Substitutions in an antibody Fv designed against an Acholeplasmataceae iron chaperone

Target iron chaperone: MKMNEAVQDYILKQPEPQQSILLEIERRIGLLFPNATEVLSYGVPAFKGERVFFFYGGFKAHVSVFPPLPLDHPLSESLKRYRNDKGNLLFKIKQPIPYDLIEGVAKALFELYHK

Starting Fv: VH: EVQLVESGGGLVQPGGSLRLSCAASGFTFSDYNMNWVRQAPGKGLEWVGEIQSKLAGSTTHYAESVKGRFTISRDDSKNSLYLQMNSLKTEDTAVYYCARMNVYFEDNELVADKDMPWGQGTTVTVSS VL: DIVMTQTPLSLSVTPGQPASISCKSSQSRLSLVIKSLLNWVLQKPGQSPQRLIYEASKRDSGVPDRFSGSGSGTDFTLKISRVEAEDVGVYYCMQMFYQPTFGQGTKLEIK

Predicted starting complex, target first:
Amino acid sequence: MKMNEAVQDYILKQPEPQQSILLEIERRIGLLFPNATEVLSYGVPAFKGERVFFFYGGFKAHVSVFPPLPLDHPLSESLKRYRNDKGNLLFKIKQPIPYDLIEGVAKALFELYHK
Amino acid sequence: EVQLVESGGGLVQPGGSLRLSCAASGFTFSDYNMNWVRQAPGKGLEWVGEIQSKLAGSTTHYAESVKGRFTISRDDSKNSLYLQMNSLKTEDTAVYYCARMNVYFEDNELVADKDMPWGQGTTVTVSS
Amino acid sequence: DIVMTQTPLSLSVTPGQPASISCKSSQSRLSLVIKSLLNWVLQKPGQSPQRLIYEASKRDSGVPDRFSGSGSGTDFTLKISRVEAEDVGVYYCMQMFYQPTFGQGTKLEIK
Repeated sequence: MKMNEAVQDYILKQPEPQQSILLEIERRIGLLFPNATEVLSYGVPAFKGERVFFFYGGFKAHVSVFPPLPLDHPLSESLKRYRNDKGNLLFKIKQPIPYDLIEGVAKALFELYHK
Repeated sequence: EVQLVESGGGLVQPGGSLRLSCAASGFTFSDYNMNWVRQAPGKGLEWVGEIQSKLAGSTTHYAESVKGRFTISRDDSKNSLYLQMNSLKTEDTAVYYCARMNVYFEDNELVADKDMPWGQGTTVTVSS
Repeated sequence: DIVMTQTPLSLSVTPGQPASISCKSSQSRLSLVIKSLLNWVLQKPGQSPQRLIYEASKRDSGVPDRFSGSGSGTDFTLKISRVEAEDVGVYYCMQMFYQPTFGQGTKLEIK
């Protein structure tokens, strides 16, 4: 696990259950992209290949993943229930967290931003 | 009152070096990302690079046109931003502005800072 | 890399008449994030740039309500409902996701 110090500090300061959720996201995405570096960007943890492609953060009632995939992306039907009215993704902390779907989002973002 | 004041511009020959400064006041400098933007004579605005806040690790990013030649740094104890320019080319001739440009990831969306102050600029001329 | 393309590059407008400036993003895949970070910046003659519009449509403090921004997807527009002499300058659209990038600028002149 090669967690950047600023990313580690961010996650460890989060309340539960956000801290545990963010650690699980970090663990899963880190395994998918072992060559990516981790940075703090726009005040939240992010994964960087040649460029930053996946942001995640904890908030009062949810965890968010950013950027949102385009509305016409094949995953958008699966993501529909997690989008707000602007299309941004939020995952409520009192609901089951769809980690496999979040992994799919990270893979899609990597492909879109490194083509 | 937020103020940004650039200095250090001048005439320099191709291949030379120059260091620009930006003195900041009226805000907690270490909390903000800072940027350099330039404007060649008669041309549009071109982003040069950024240095991120102290909390974000003061990480730098550069436009491809200056990468490897320019270095941005900050001294938070002096509220100062710097641009070290090496291996200067005639196309680097421009007015150089410092600007406070910040975006935050707030609650599941990106939000621009309520203000975007710019300095008055300092002129760099790269000429034989 | 996100390229912002402005049209027209030059406008000559009679005072009191409307003006409209278009800005297009090269990246449809980022359309949702670009809108939230789309700015319009004015540089008056001999002055530093100043932001007029942020988040595609929100006016900065002190900006007259004759300025309005709109758009979504890849297409954004700045409108001036009644051009005044003080509106002369160069208008840039600017996005702030990843590396900030500017359009080429649109020079507004009075006829």

The site comprised a strand surface carrying F55, F59 and F66, loops bearing Y42, P68 and K86, and a helical patch at L112 and Y113. Binder residues are prefixed H: (heavy) or L: (light), target residues have no prefix, and numbering runs sequentially along each chain. All structures, and all verdicts on whether binding rose, fell or held, came from computation rather than experiment. Each round modified the working design, meaning the best variant up to that point.

1. L:L30I + L:Y98Q was predicted to be advantageous and became the working design. L:I30 packed against Y113 as leucine had. In CDR-L3, glutamine gave up the tyrosine's packing with R51, V52 and Y113 but kept the hydrogen bonds to Y42 and the V52 backbone. Nearby, L:R29 reached Y113 and the L:M96 backbone bonded to Y42, while H:F105 lost its Y42 packing. Neither substitution could be credited alone.

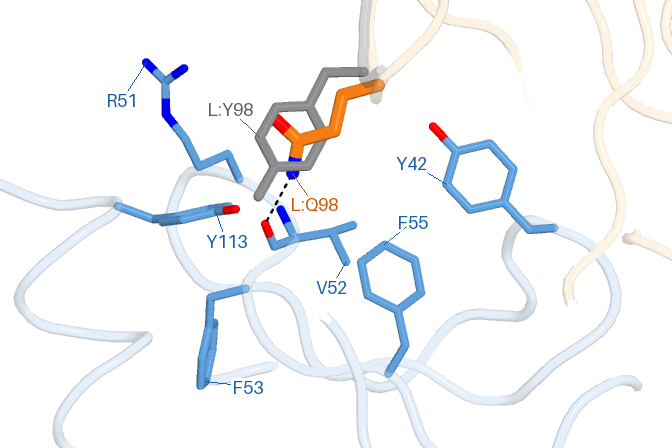
L:Y98Q near Y42, R51, V52 and Y113, with the old side chain gray, the new one orange and target residues blue. The close-ups each come from a single predicted structure, whose polar contacts are dashed; the text goes by what most predictions agree on, which may be fewer bonds.

2. H:F105L, in CDR-H3, was predicted to be tolerated, with no clear change, and was not kept. Leucine preserved the backbone-to-backbone hydrogen bond with Y42 and the packing against V44 and F66, but no longer reached F59 or S64. H:E109 gained contact with K86. A smaller hydrophobic side chain apparently sufficed here.

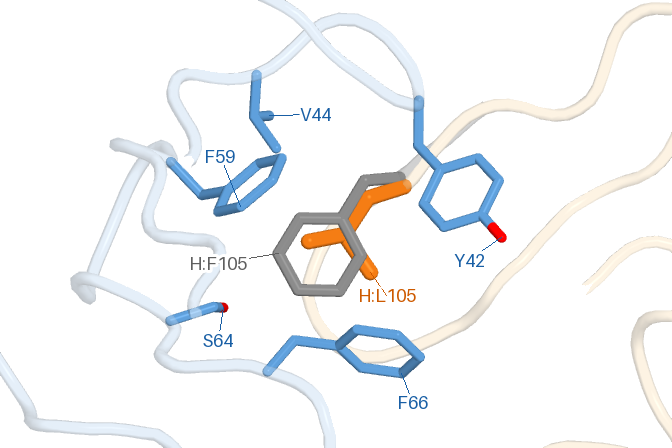
H:F105L among Y42, V44, F59, S64 and F66.

3. L:R29V, in CDR-L1, was inferior by the score. Arginine had lain against both L112 and Y113, whereas valine met only L112. Elsewhere, H:F105 traded S64 for Y42 packing. Arginine's long methylene stem can act as a hydrophobic surface, and valine probably lacked the reach to replace it.

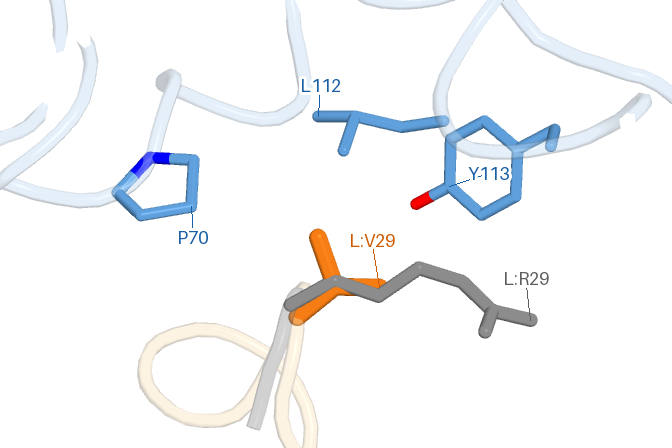
L:R29V beside P70, L112 and Y113.

4. L:R29I was predicted to diminish binding sharply. Isoleucine held no lasting contact with the target, so this position lost both L112 and Y113. CDR-H3 contacts shifted too: H:F105 exchanged F59 and S64 for Y42 and F55, and H:N108 replaced H:L110 against F66. Hydrophobicity alone seemed insufficient, and branching near the backbone may have fitted poorly.

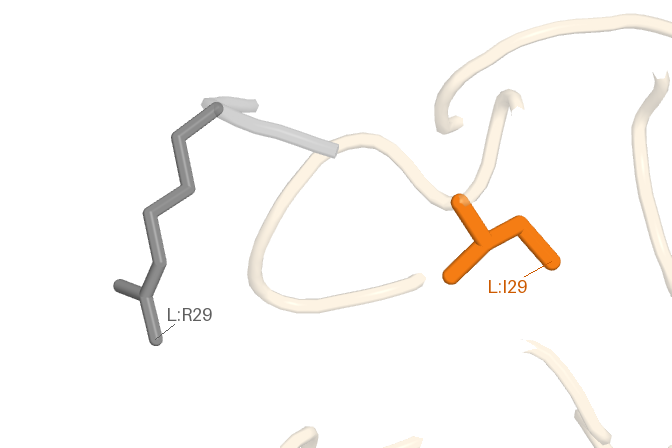
L:R29I, with the old binder superimposed on the new pose.

5. H:A56D + H:E109D + L:R29Q was predicted to boost binding, and all three were carried forward. In CDR-H2, alanine had touched only L40; aspartate added S41 packing and hydrogen bonds to the backbone of Y42 and G43. H:D109 retained the K86 salt bridge, packed against that lysine and bonded to N88. L:Q29 kept L112 but lost Y113, and the backbone bonds from H:F105 and L:M96 to Y42 disappeared. The new polar contacts plausibly outweighed these losses, though this round could not separate the contributions.

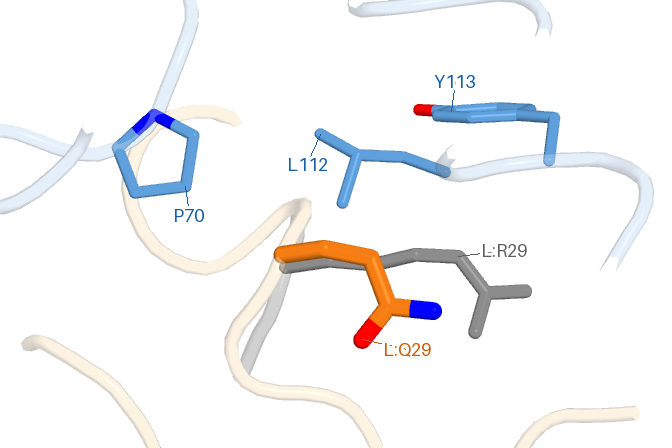
L:R29Q beside P70, L112 and Y113.

6. L:V33W, in CDR-L1, was predicted to be damaging. Tryptophan kept valine's contacts with F66 and P67 and added P68, but H:L110 came away from F66 and H:D56 from S41. The bulky ring may have disturbed packing around F66, which both chains shared.

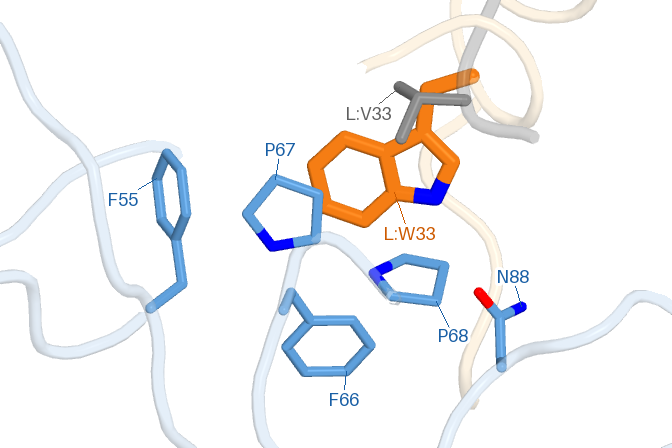
L:V33W with F55, F66, P67, P68 and N88.

7. With H:D56I, the design was inferior by the score. Isoleucine still lay against L40 but lost S41 and the bonds to the Y42 and G43 backbone, which a hydrocarbon side chain cannot make. H:L55 also left L40. A new hydrogen bond from H:N108 to N84 evidently did not compensate.

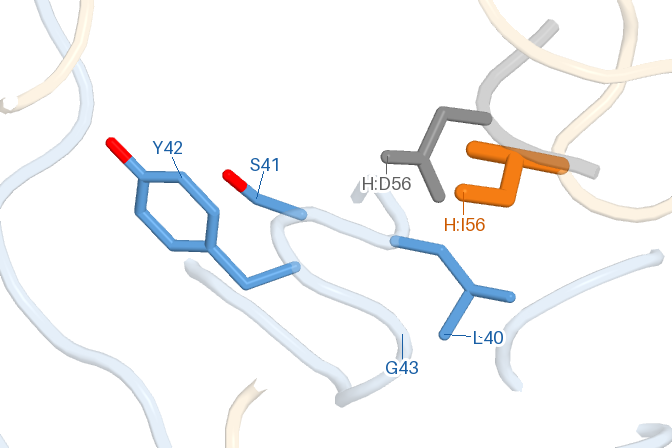
H:D56I next to L40, S41, Y42 and G43.

8. H:N108V + L:Q29V + L:F97N was predicted to be severely damaging. No reliable pose emerged, so the new contacts could not be read. Previously, H:N108 had packed with H62 and L90 and bonded to S64 and N88, L:Q29 had touched L112, and L:F97 had sat among Y42, F55, P67 and Y113. Replacing that ring with a small amide was a plausible cause, but either valine could have contributed.

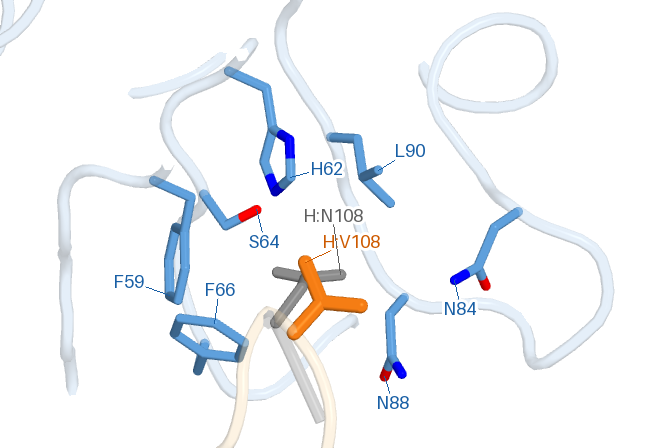
H:N108V with H62, S64, N88 and L90.

9. L:Q29R was superior by the score and entered the working design. Glutamine had reached only L112, while the restored arginine covered Y113 as well, despite lying near the positive charge of R51. The packing apparently outweighed any repulsion. This also suggested that glutamine had been a cost in round 5, masked by the accompanying substitutions.

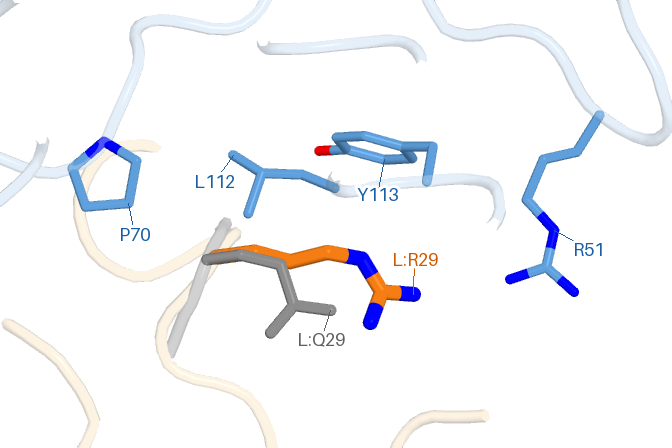
L:Q29R near R51, P70, L112 and Y113.

10. H:N108G, in CDR-H3, was predicted to boost binding and was kept. Asparagine had rested against H62 and L90, whereas glycine only grazed F59, H62, S64, F66 and N88. However, the backbone of neighboring H:D107 gained a hydrogen bond to H62. Glycine allows backbone angles that other residues disfavor, so its flexibility or small size may have let the loop settle better.

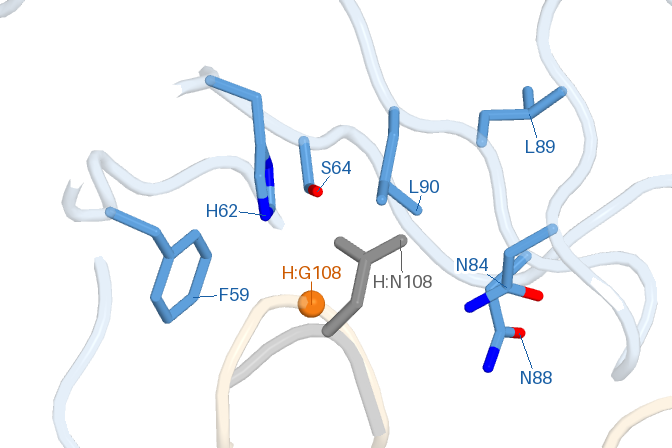
H:N108G facing F59, H62, S64, N88 and L90.

11. H:D56V was predicted to diminish binding. Like isoleucine, valine kept L40 but gave up S41 and the hydrogen bonds to Y42 and G43. No other contacts changed, which pointed more directly to the carboxylate's fit against this loop.

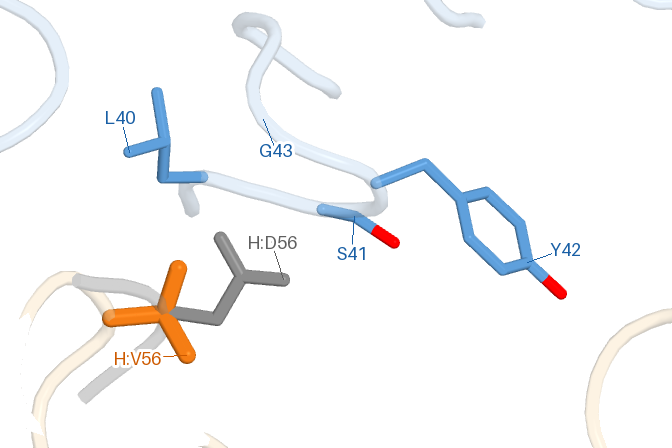
H:D56V next to L40, S41, Y42 and G43.

12. H:D56A, a return to the starting residue, came out inferior by the score. Alanine merely brushed L40 and made none of aspartate's hydrogen bonds, and the salt bridge between L:E55 and K86 also vanished. This single reversal supported a contribution from H:D56 to the gain in round 5.

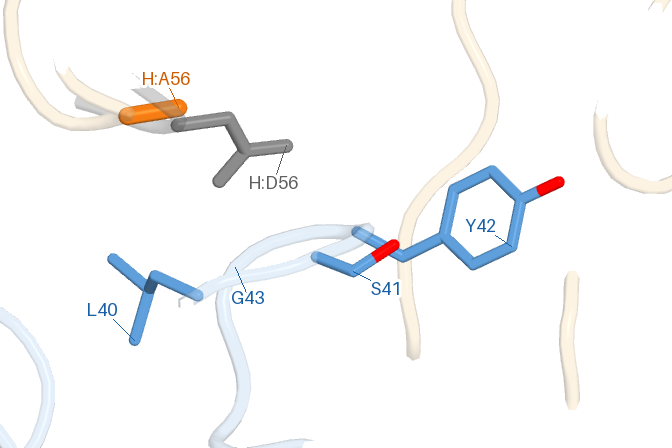
H:D56A next to L40, S41, Y42 and G43.

13. The pair L:S28M + L:R29F was predicted to be damaging. Serine had skimmed P70, and methionine found no stable partner. Phenylalanine covered L112 and Y113 as arginine had, without placing a like charge near R51, although L:V33 lost P68. These contacts did not clearly explain the result, and the blame could not be assigned to either substitution.

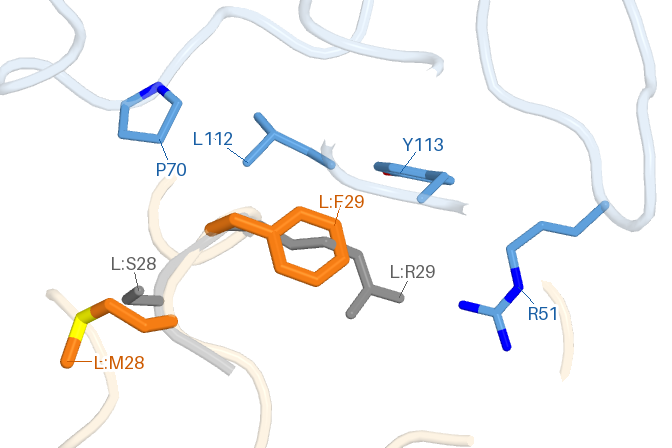
L:S28M + L:R29F near R51, P70, L112 and Y113.

14. H:G108Y + L:I30V was inferior to the working design by the score. Tyrosine added packing with N84, N88 and L90, while the shorter L:V30 nearly lost Y113. H:D56 lost its bond to G43, and H:F105 exchanged Y42 and F55 packing for S64 contact and a backbone bond to Y42. H:H61 gained a bond to K48. A displaced CDR-H3, thinner cover on Y113, or both could have been responsible.

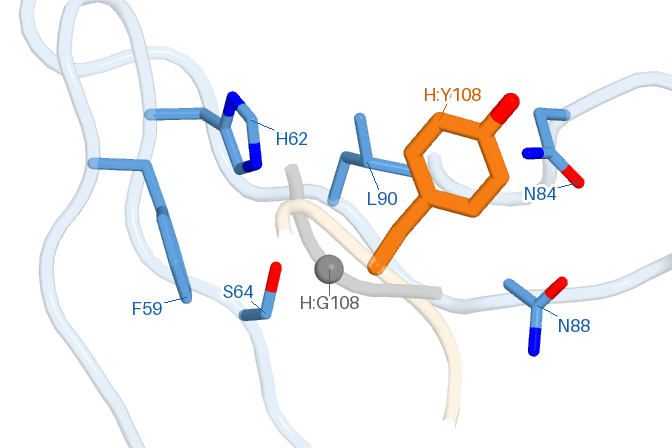
H:G108Y facing H62, N84, N88 and L90.

15. L:R29V, tried on the updated working design, was predicted to diminish binding greatly. Arginine had packed against L112 and Y113, but the valine variant gave no trustworthy pose for comparison. The direction agreed with round 3; the larger penalty remained unexplained.

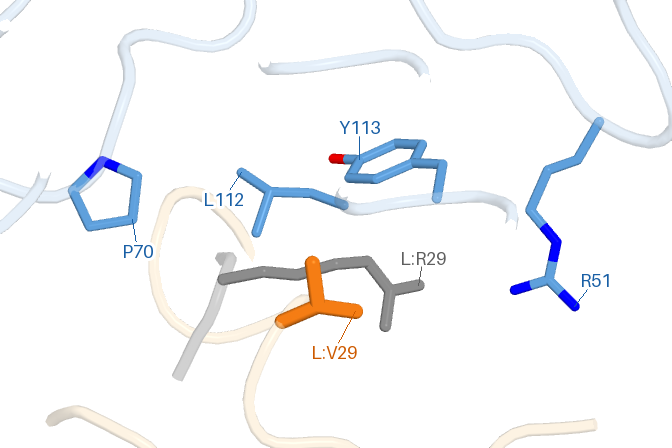
L:R29V with R51, P70, L112 and Y113.

16. H:L55N + L:S36R + L:F97Y was predicted to be damaging. H:N55 retained little of leucine's contact with L40. L:R36 bonded to N88 and the K86 backbone, where serine had hardly reached K86. L:Y97 gained a hydrogen bond to Y113 but lost Y42 and P67. The bonds from H:D107 to H62 and H:D109 to N84 also disappeared. Together, the new polar contacts seemed not to repay what they displaced.

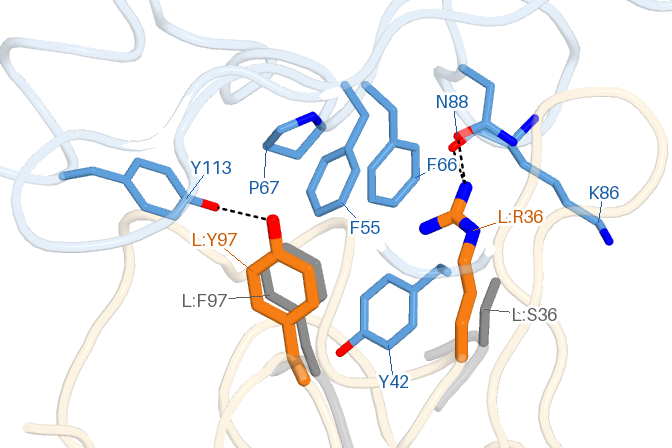
L:S36R + L:F97Y with Y42, F55, F66, K86, N88 and Y113.

17. H:G108T was inferior by the score. Threonine made fuller contact than glycine, packing against H62 and L90 and bonding to N84 and, through its backbone, N88. Further bonds formed to K48 and H62, while the L:E55 salt bridge to K86 was lost. The contacts alone did not settle the cause, though a branched residue may have constrained the loop.

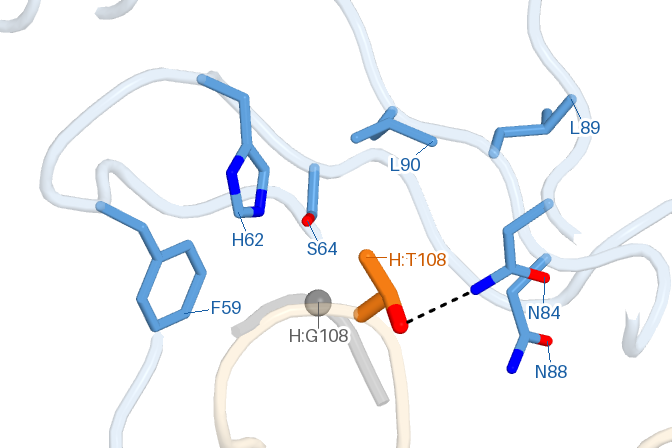
H:G108T facing H62, N84, N88 and L90.

The best design overall came from round 10 and was far superior to the start by the score, with a confidently predicted interface. It carried H:A56D + H:N108G + H:E109D + L:L30I + L:Y98Q.

Final Fv: VH: EVQLVESGGGLVQPGGSLRLSCAASGFTFSDYNMNWVRQAPGKGLEWVGEIQSKLDGSTTHYAESVKGRFTISRDDSKNSLYLQMNSLKTEDTAVYYCARMNVYFEDGDLVADKDMPWGQGTTVTVSS VL: DIVMTQTPLSLSVTPGQPASISCKSSQSRISLVIKSLLNWVLQKPGQSPQRLIYEASKRDSGVPDRFSGSGSGTDFTLKISRVEAEDVGVYYCMQMFQQPTFGQGTKLEIK

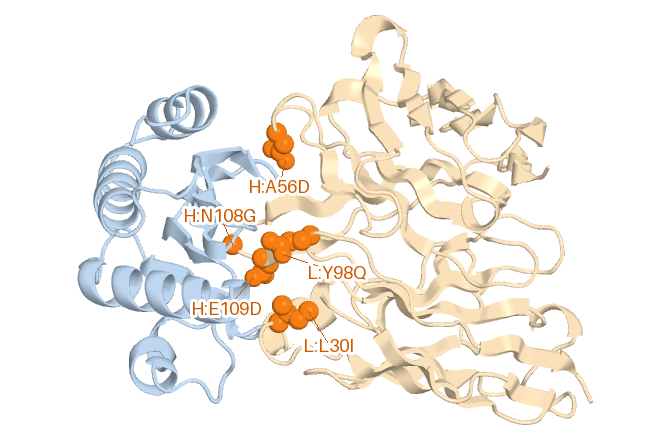
The whole final complex, with the target pale blue, the binder pale orange and side chains that differ from the start as orange spheres.

For this target, the predictions favored a hydrophobic center, with H:V103, H:F105, H:L110, L:V33 and L:F97 covering the surface around Y42, F55 and F66. Leucine was tolerated at H:105. At the helix, they preferred the long arginine at L:29 across L112 and Y113, accompanied by L:I30. The favored design also had polar anchors: aspartate at H:56 against the Y42 and G43 backbone, acidic H:D109 and L:E55 at K86, and L:Q98 bonding to Y42 and V52. Single substitutions gave the clearest support for H:D56, L:R29 and glycine at H:108.

The predictions argued against nonpolar residues at H:56, valine or isoleucine at L:29, tryptophan at L:33, and larger side chains at H:108, even when these added contacts. More polar replacements at H:55 and L:97 also looked unfavorable, although they were tested only in combinations.